Scientist: How does a binder grip a surface crowded with carboxylates, yet interrupted by arginines and a few greasy side chains? That is the problem at this site on a ChrR-like cupin domain-containing protein from Halobacteria.

The target sequence is: MYKSSRDKGSSVPTIDRELFDPFGEDSGLNWEEERPGVYERVVYEDEDGQCTRFVRMEPGAEIPDRITHDFYEEVFIIEGGLIDTHLDEVFTRGMYCCRTPGMEHGPYVAPIGCLTIGHRYYD

The starting nanobody is: QVQLVESGGGLVQAGGSLRLSCAASGFTSSRKLMAWFRRAPGKEREFVAAIRLAGGKIYYTDSVKGRFTISRDHAKNTVSLQMNSLRPEDTAVYYCARQGLDTDSLDESMFYYWGQGTRVTVSA

A model of the two together, with the target as the first chain:
């Protein structure tokens, strides 16, 4: 799902770029901290707010909130894992979710850290 | 590296208008909410208005609907709050904020980056 990112403060230099290392020095991408120890790195974003991003949680990072949002979101755990402290469940590498608008999720802790890729979109 | 700088505060008489601006830099995404919060003397900080730069969603607290307008300025990295029909109870320090986690909650705990605030005083 590709759309040109039009910037209102963002630059995403990935459109029509063949396979590359998104974490490499020449990627043109950067981490932005969302809260202590939680970072995002956006690899695709369009003017309607649809995006693909990595999220990195450092070891011990927390998202102490119950979260909802108005978009669909698919997430895949690349590395590490999360503890969902509401469900008392552990989610690890290789696990996946698809959230529809309004699905409550979290809180989370990442005792050993966690890296995910996620896709957000609107219908 | 993310920085938010507010401007435009001042003293104004009731019924008057002010325009606040928030200059924002260091962002990697335009999908995050940008918001105005305010803190009146002796009160907790409260939500005023928010806008999502990509997708264009806009939110207001009830007490300012019809009087305040949040917008993106013609400059891409600036968010403005036009405040009309000002009342003494609008007196507060106004803060610009940027969402950290992507959520539909407008609670201040969902906003990670904050400016230092600009004072608005509305006299009778």

Colleague: Every structure and every effect on binding here comes from a model, with nothing measured. Numbering runs sequentially along each chain, without an antibody scheme. Each round builds on and is compared with the baseline, the best design so far, and only an improvement replaces it.

Scientist: Is L101W with Y112N, both in CDR3, bad news for binding?

Colleague: Yes, predicted binding suffers badly. Binder Leu101 normally rests against target Glu34, Arg35 and Ile63, while binder Tyr112 lies along target Glu33 through Pro36 and hydrogen-bonds to Glu33. The mutant has no reliable placement, so crowding by tryptophan and loss of the tyrosine's broad contact are only possible causes.

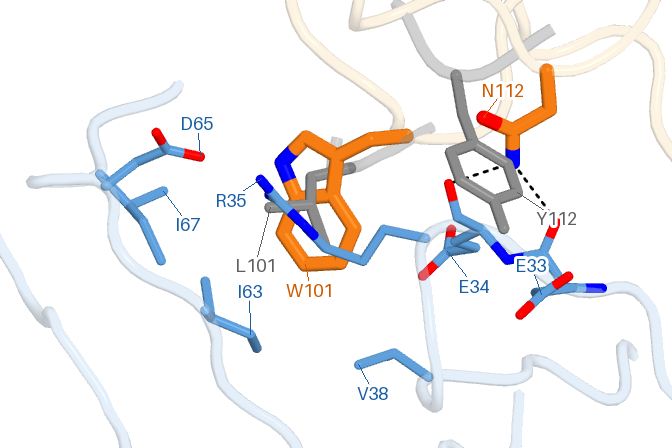
L101W and Y112N near target Glu33, Arg35 and Ile63, with old side chains gray, new ones orange and target residues blue. These views use one predicted model apiece and draw its polar contacts as dashes; a bond that most other predictions lack is treated as absent in the text.

Scientist: Do R31N in CDR1 and G100L in CDR3 make the binder stick better?

Colleague: No, modelled binding is far worse. Binder Asn31 gives up arginine's salt bridge to target Glu40 and hydrogen-bonds to target Arg120. Binder Leu100 meets target Glu34 and Arg35, where glycine only grazes Glu34. The contacts do not settle the cause, though a side chain at 100 may strain the loop.

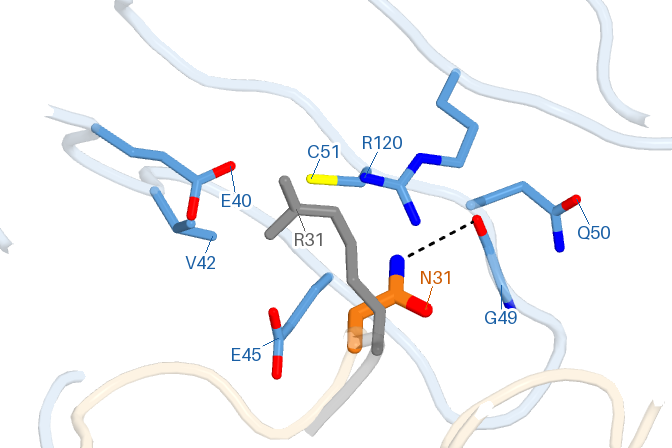
R31N beside target Glu40, Glu45 and Arg120.

Scientist: Would S30V in CDR1 with M110W in CDR3 improve, impair or maintain binding?

Colleague: It is predicted to improve, and both mutations enter the baseline. Binder Val30 keeps the backbone hydrogen bond to target Glu45. Binder Trp110 retains methionine's contact with target Asp65 and also reaches Ile63, plausibly burying more nonpolar surface. The pose shifts too: binder Arg52 gains a hydrogen bond to target Tyr122, while binder Thr28 stops hydrogen-bonding to target Glu32.

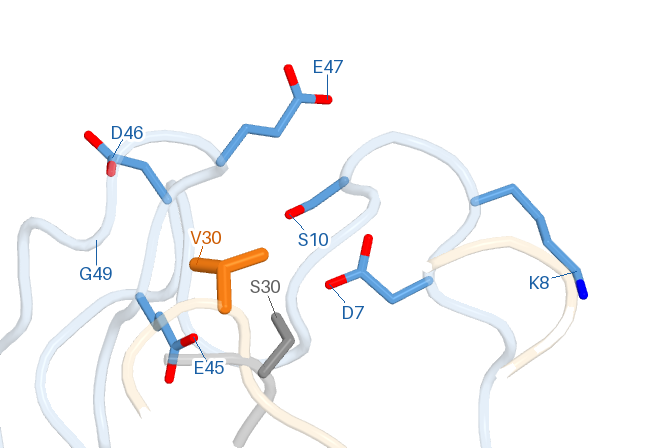
S30V beside target Glu45, Asp46 and Glu47.

Scientist: With L101K and D104Q in CDR3, does it hold on as well as before?

Colleague: No, it is expected to hold less well. Binder Gln104 preserves aspartate's hydrogen bonding to target Thr68 but loses that to the Asp70 backbone. Binder Lys101 adds contact with target Glu34, yet brings a charge beside target Ile63, Ile67 and Arg53, surroundings that may suit leucine better.

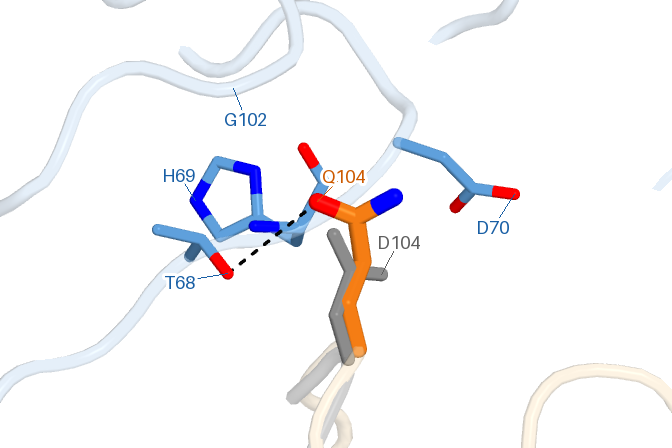
D104Q beside target Thr68, His69 and Asp70.

Scientist: Does V30S with W110L hurt?

Colleague: Yes, computed binding falls. The binder's restored Ser30 keeps the backbone bond to target Glu45, but binder Leu110 misses target Ile63 and only brushes Asp65. That suggests tryptophan's reach matters, though the mutations are not separated.

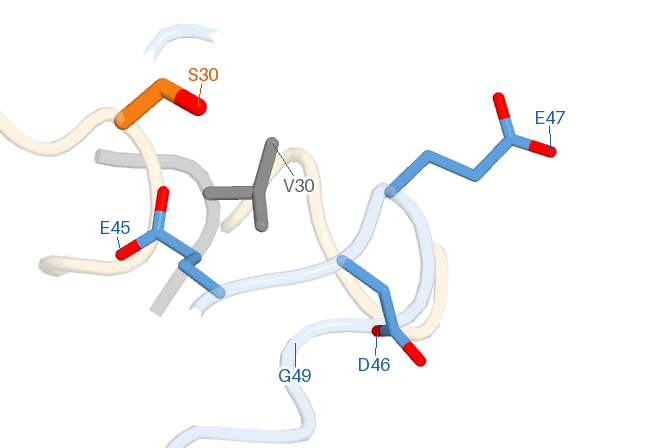
V30S near target Glu45, Asp46 and Glu47.

Scientist: Do the CDR3 mutations D102Y and Y112E tighten the grip?

Colleague: No, the predicted grip is much weaker, and no trustworthy pose emerges. Replacing binder Asp102 removes its salt bridge to target Arg120. Replacing binder Tyr112 puts an acid where a ring lies against target Glu33 and Glu34. Either could spoil the charge match.

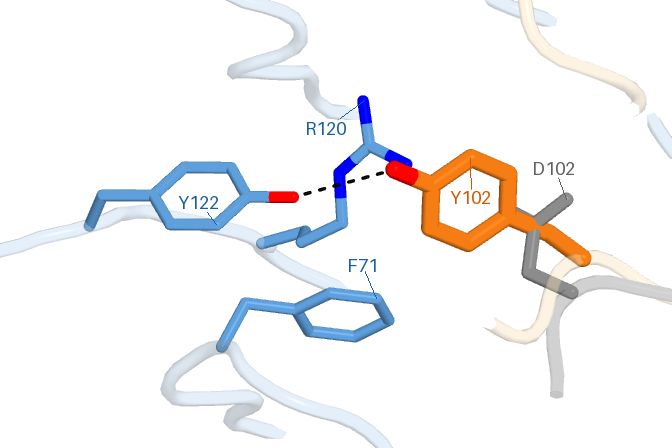
D102Y near target Phe71, Arg120 and Tyr122.

Scientist: What is your estimate for V30H with W110N?

Colleague: They likely impair binding, according to the model. Binder His30 still bonds through its backbone to target Glu45, but binder Asn110 loses hold of target Ile63 and Asp65, and the pose moves. A small amide probably cannot cover the surface that an indole does.

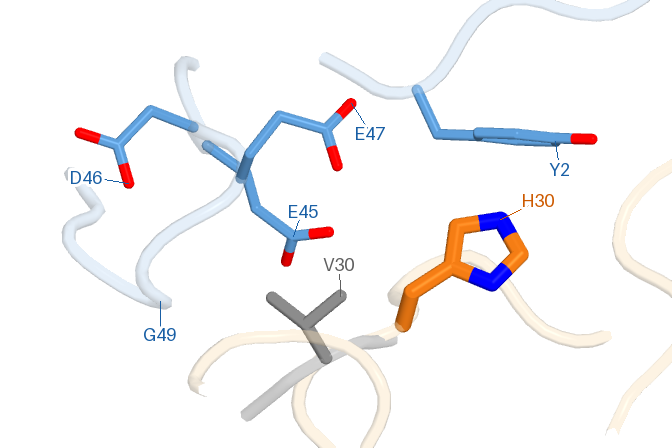
V30H near target Tyr2, Glu45 and Glu47.

Scientist: Does a variant with L101K and D104E keep its hold?

Colleague: No, its modelled hold is weaker. Binder Lys101 again sits near the positive target Arg53. Binder Glu104 remains close to the negative target Asp70 and loses aspartate's hydrogen bonding to Thr68. Both the added repulsion at 101 and the lost bonds at 104 may contribute.

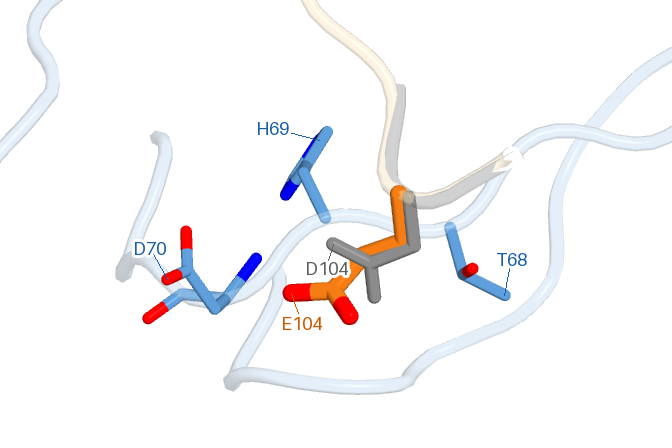
D104E beside target Thr68, His69 and Asp70.

Scientist: Is G100H with Y112L bad for binding?

Colleague: Yes, predicted binding drops sharply. Binder His100 reaches target Arg35, but binder Leu112 only skims the stretch that tyrosine covers and loses the hydrogen bond to target Glu33. Binder Val30 also loses its bond to target Glu45, so the disturbance seems to spread beyond CDR3.

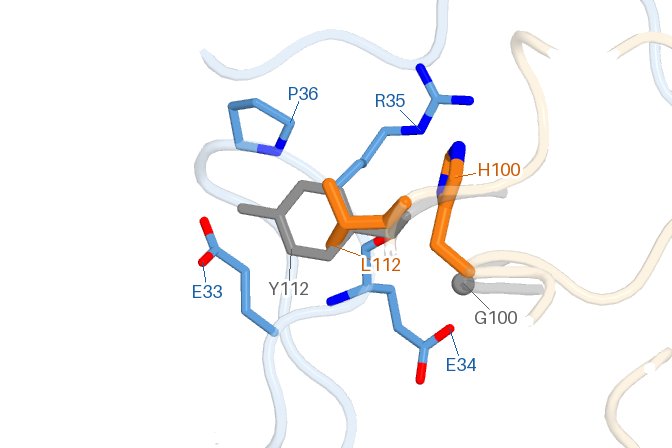
Y112L and G100H along target Glu33 through Pro36.

Scientist: Does the binder stick better with T103D and W110S in CDR3?

Colleague: No, binding is computed to worsen. Binder Asp103 loses threonine's hydrogen bond to the target Thr68 backbone, perhaps because a carboxylate cannot donate one. Binder Ser110 makes no lasting contact, giving up target Ile63 and Asp65.

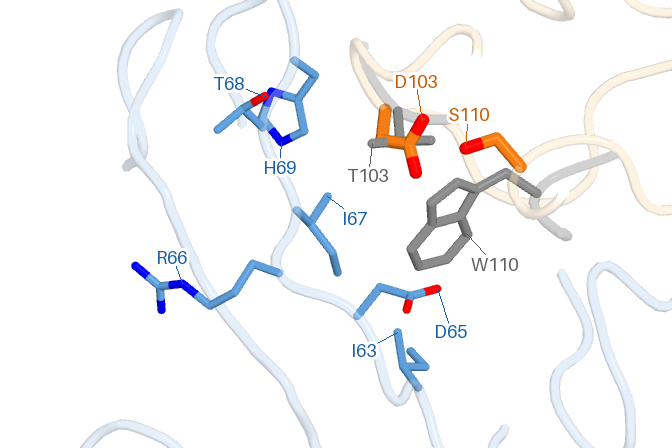
T103D and W110S near target Ile63, Asp65 and Thr68.

Scientist: Which way would V30I and K32R in CDR1 move binding?

Colleague: They are expected to impair it. Binder Arg32 keeps lysine's salt bridges to target Glu34 and Glu40, while binder Ile30 leans on target Glu45 and Glu47 without valine's backbone bond. The pose shifts, breaking links from binder Ser29 to target Glu45 and from binder Arg98 to target Glu32. Even conservative enlargements can apparently disturb a polar network.

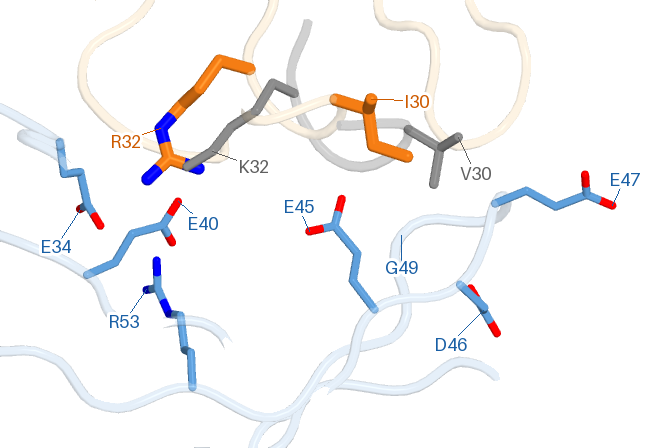
K32R and V30I near target Glu34, Glu40 and Glu45.

Scientist: Does the binder hold just as well with D102K and D104Y?

Colleague: No, it is predicted to hold far less well. Binder Lys102 reverses the charge that pairs with target Arg120, and binder Tyr104 puts a bulky ring where aspartate bonds to target Thr68 and Asp70. Repulsion is a plausible cause, but the mutant's placement is too uncertain to reveal its contacts.

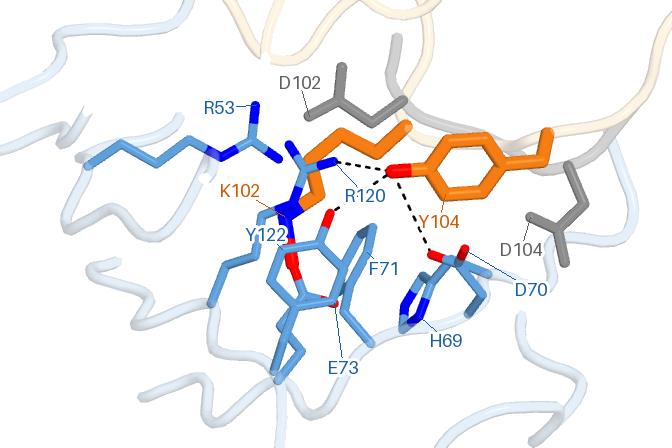
D102K and D104Y near target Arg53, Asp70 and Arg120.

Scientist: Is G100K with D104Q bad news?

Colleague: Yes, modelled binding suffers greatly, with no dependable pose to explain why. In the baseline, binder Gly100 hardly meets target Glu34, and binder Asp104 bonds to target Thr68. Glutamine at 104 allows a pose in an earlier round, which casts some suspicion on replacing the glycine.

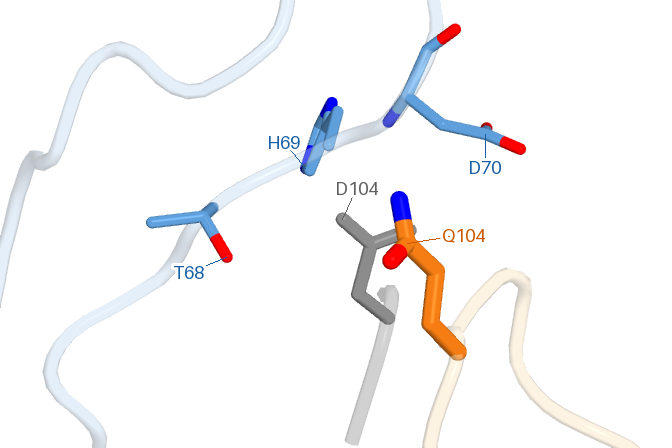
D104Q near target Thr68, His69 and Asp70.

Scientist: Do R31Y and G100I make for a stickier binder?

Colleague: No, computed binding is much worse. Binder Tyr31 rests on target Glu45, Asp46 and Glu47 without arginine's salt bridges to Glu40 and Glu45. Binder Ile100 presses on target Glu34, and the pose shifts. Every pair that replaces binder Gly100 fares very badly, suggesting that the loop needs glycine's small size or backbone freedom.

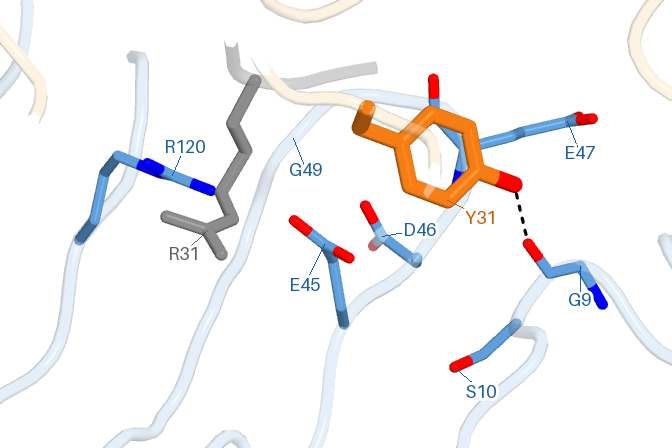
R31Y beside target Glu45, Asp46 and Glu47.

Scientist: Would K57R in CDR2 with Y112M improve, impair or maintain binding?

Colleague: Predicted binding stays about level, so the baseline is unchanged. Binder Arg57 forms a salt bridge with target Asp70, which lysine scarcely reaches. Binder Met112 still covers target Glu33 through Arg35, though it loses Pro36 and the hydrogen bond to Glu33. Methionine may be a passable substitute, or the new bridge may offset its cost.

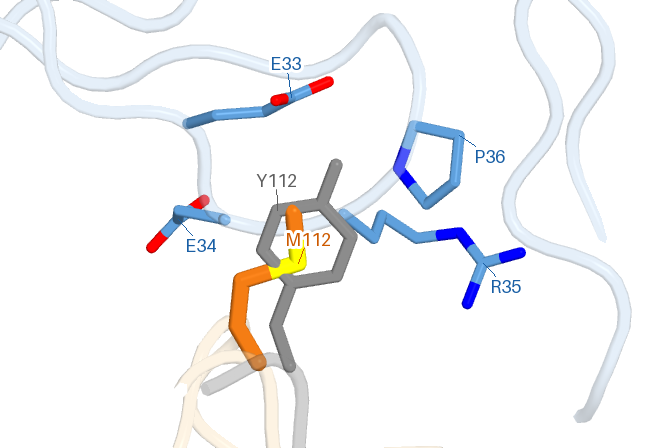
Y112M along target Glu33 through Pro36.

Scientist: With Y112A and Y113D in CDR3, does it still hold on as well?

Colleague: No, the expected hold is far weaker. Binder Ala112 only grazes target Glu33 and Glu34, and binder Asp113 loses tyrosine's hydrogen bond to the target Glu33 backbone. Removing two rings and adding an acid probably leaves little to grip this acidic strand.

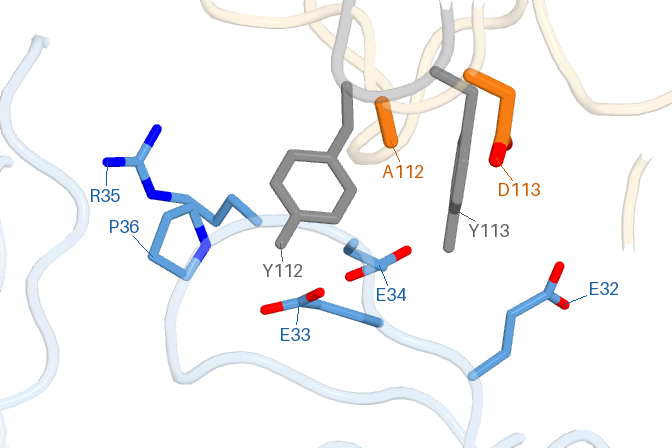
Y112A and Y113D near target Glu32 through Pro36.

Scientist: Does R31N, paired with G55R in CDR2, hurt binding?

Colleague: No, predicted binding rises, and both mutations join the baseline. Binder Arg55 lies against target Tyr122 and hydrogen-bonds to the Asp123 backbone, where glycine has no lasting contact. Binder Asn31 surrenders salt bridges to target Glu40 and Glu45 but removes a positive charge near target Arg53 and Arg120. The pose shifts, restoring binder Thr28's bonds to target Glu32. R31N also appears in a much worse pair with G100L, so its partner or background seems to matter.

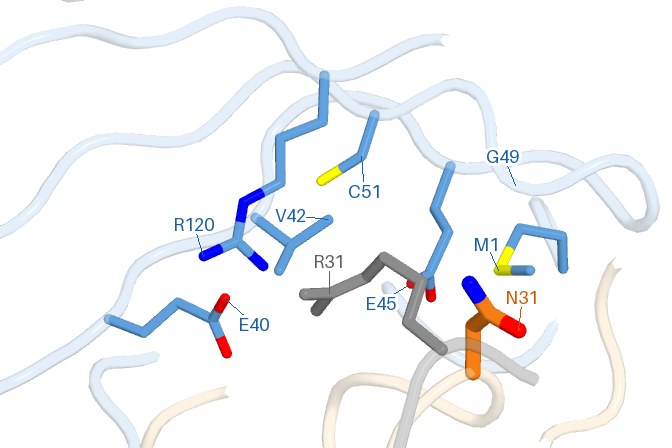
R31N near target Glu40, Glu45 and Arg120.

Scientist: Do L101I and D104L make it stick better?

Colleague: Yes, modelled binding improves, and both are kept. Binder Ile101 retains leucine's contacts with target Glu34, Ile63 and Ile67 and adds Arg35. Binder Leu104 loses the side-chain hydrogen bond to target Thr68 but keeps the backbone one, and it settles against target Asp70, presumably relieving repulsion between two acids. Elsewhere, binder Asn31 gains hydrogen bonds to target Glu45 and the Asp46 backbone. Neither mutation can take the credit alone.

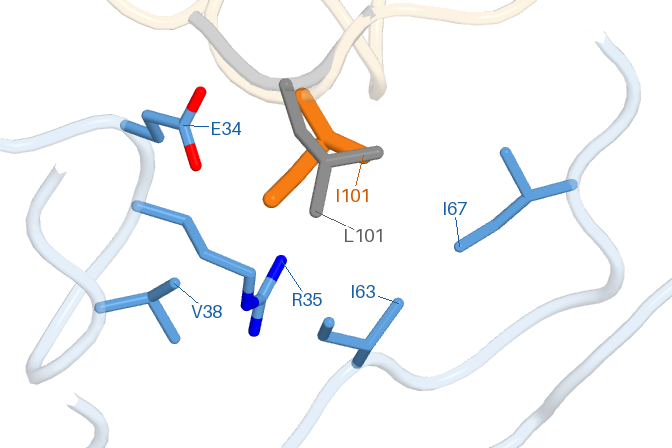
L101I among target Glu34, Arg35, Ile63 and Ile67.

Scientist: Which design is best overall?

Colleague: The one carrying S30V, R31N, G55R, L101I, D104L and M110W. It is predicted to bind far better than the starting nanobody, with a confidently modelled interface.

Its sequence is: QVQLVESGGGLVQAGGSLRLSCAASGFTSVNKLMAWFRRAPGKEREFVAAIRLARGKIYYTDSVKGRFTISRDHAKNTVSLQMNSLRPEDTAVYYCARQGIDTLSLDESWFYYWGQGTRVTVSA

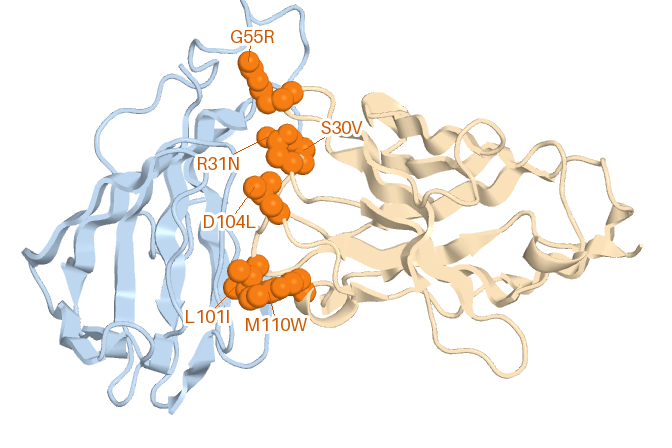
The whole final complex, with the target pale blue, the binder pale orange and side chains that differ from the start as orange spheres.

Scientist: So what does this target want from a binder?

Colleague: The predictions favor polar partners for its acids: binder Thr28 and Arg98 for target Glu32, binder Lys32 for target Glu34 and Glu40, and binder Ser29, Asn31 and the Val30 backbone for target Glu45. Binder Arg52 and Arg55 engage target Tyr122, while binder Asp102 supplies an acid for target Arg53 and Arg120.

Around that acid, they favor a branched nonpolar side chain at binder position 101 and tryptophan at 110, both against target Ile63, with binder Thr103 and Leu104 bonding to the target Thr68 backbone. Binder Tyr112 and Tyr113 cover target Glu32 through Pro36.

Since the mutations come in pairs, the warnings are inferences, but the predictions argue against replacing binder Gly100 or Asp102, putting lysine at 101, shrinking Trp110, or placing short or acidic side chains at 112 and 113.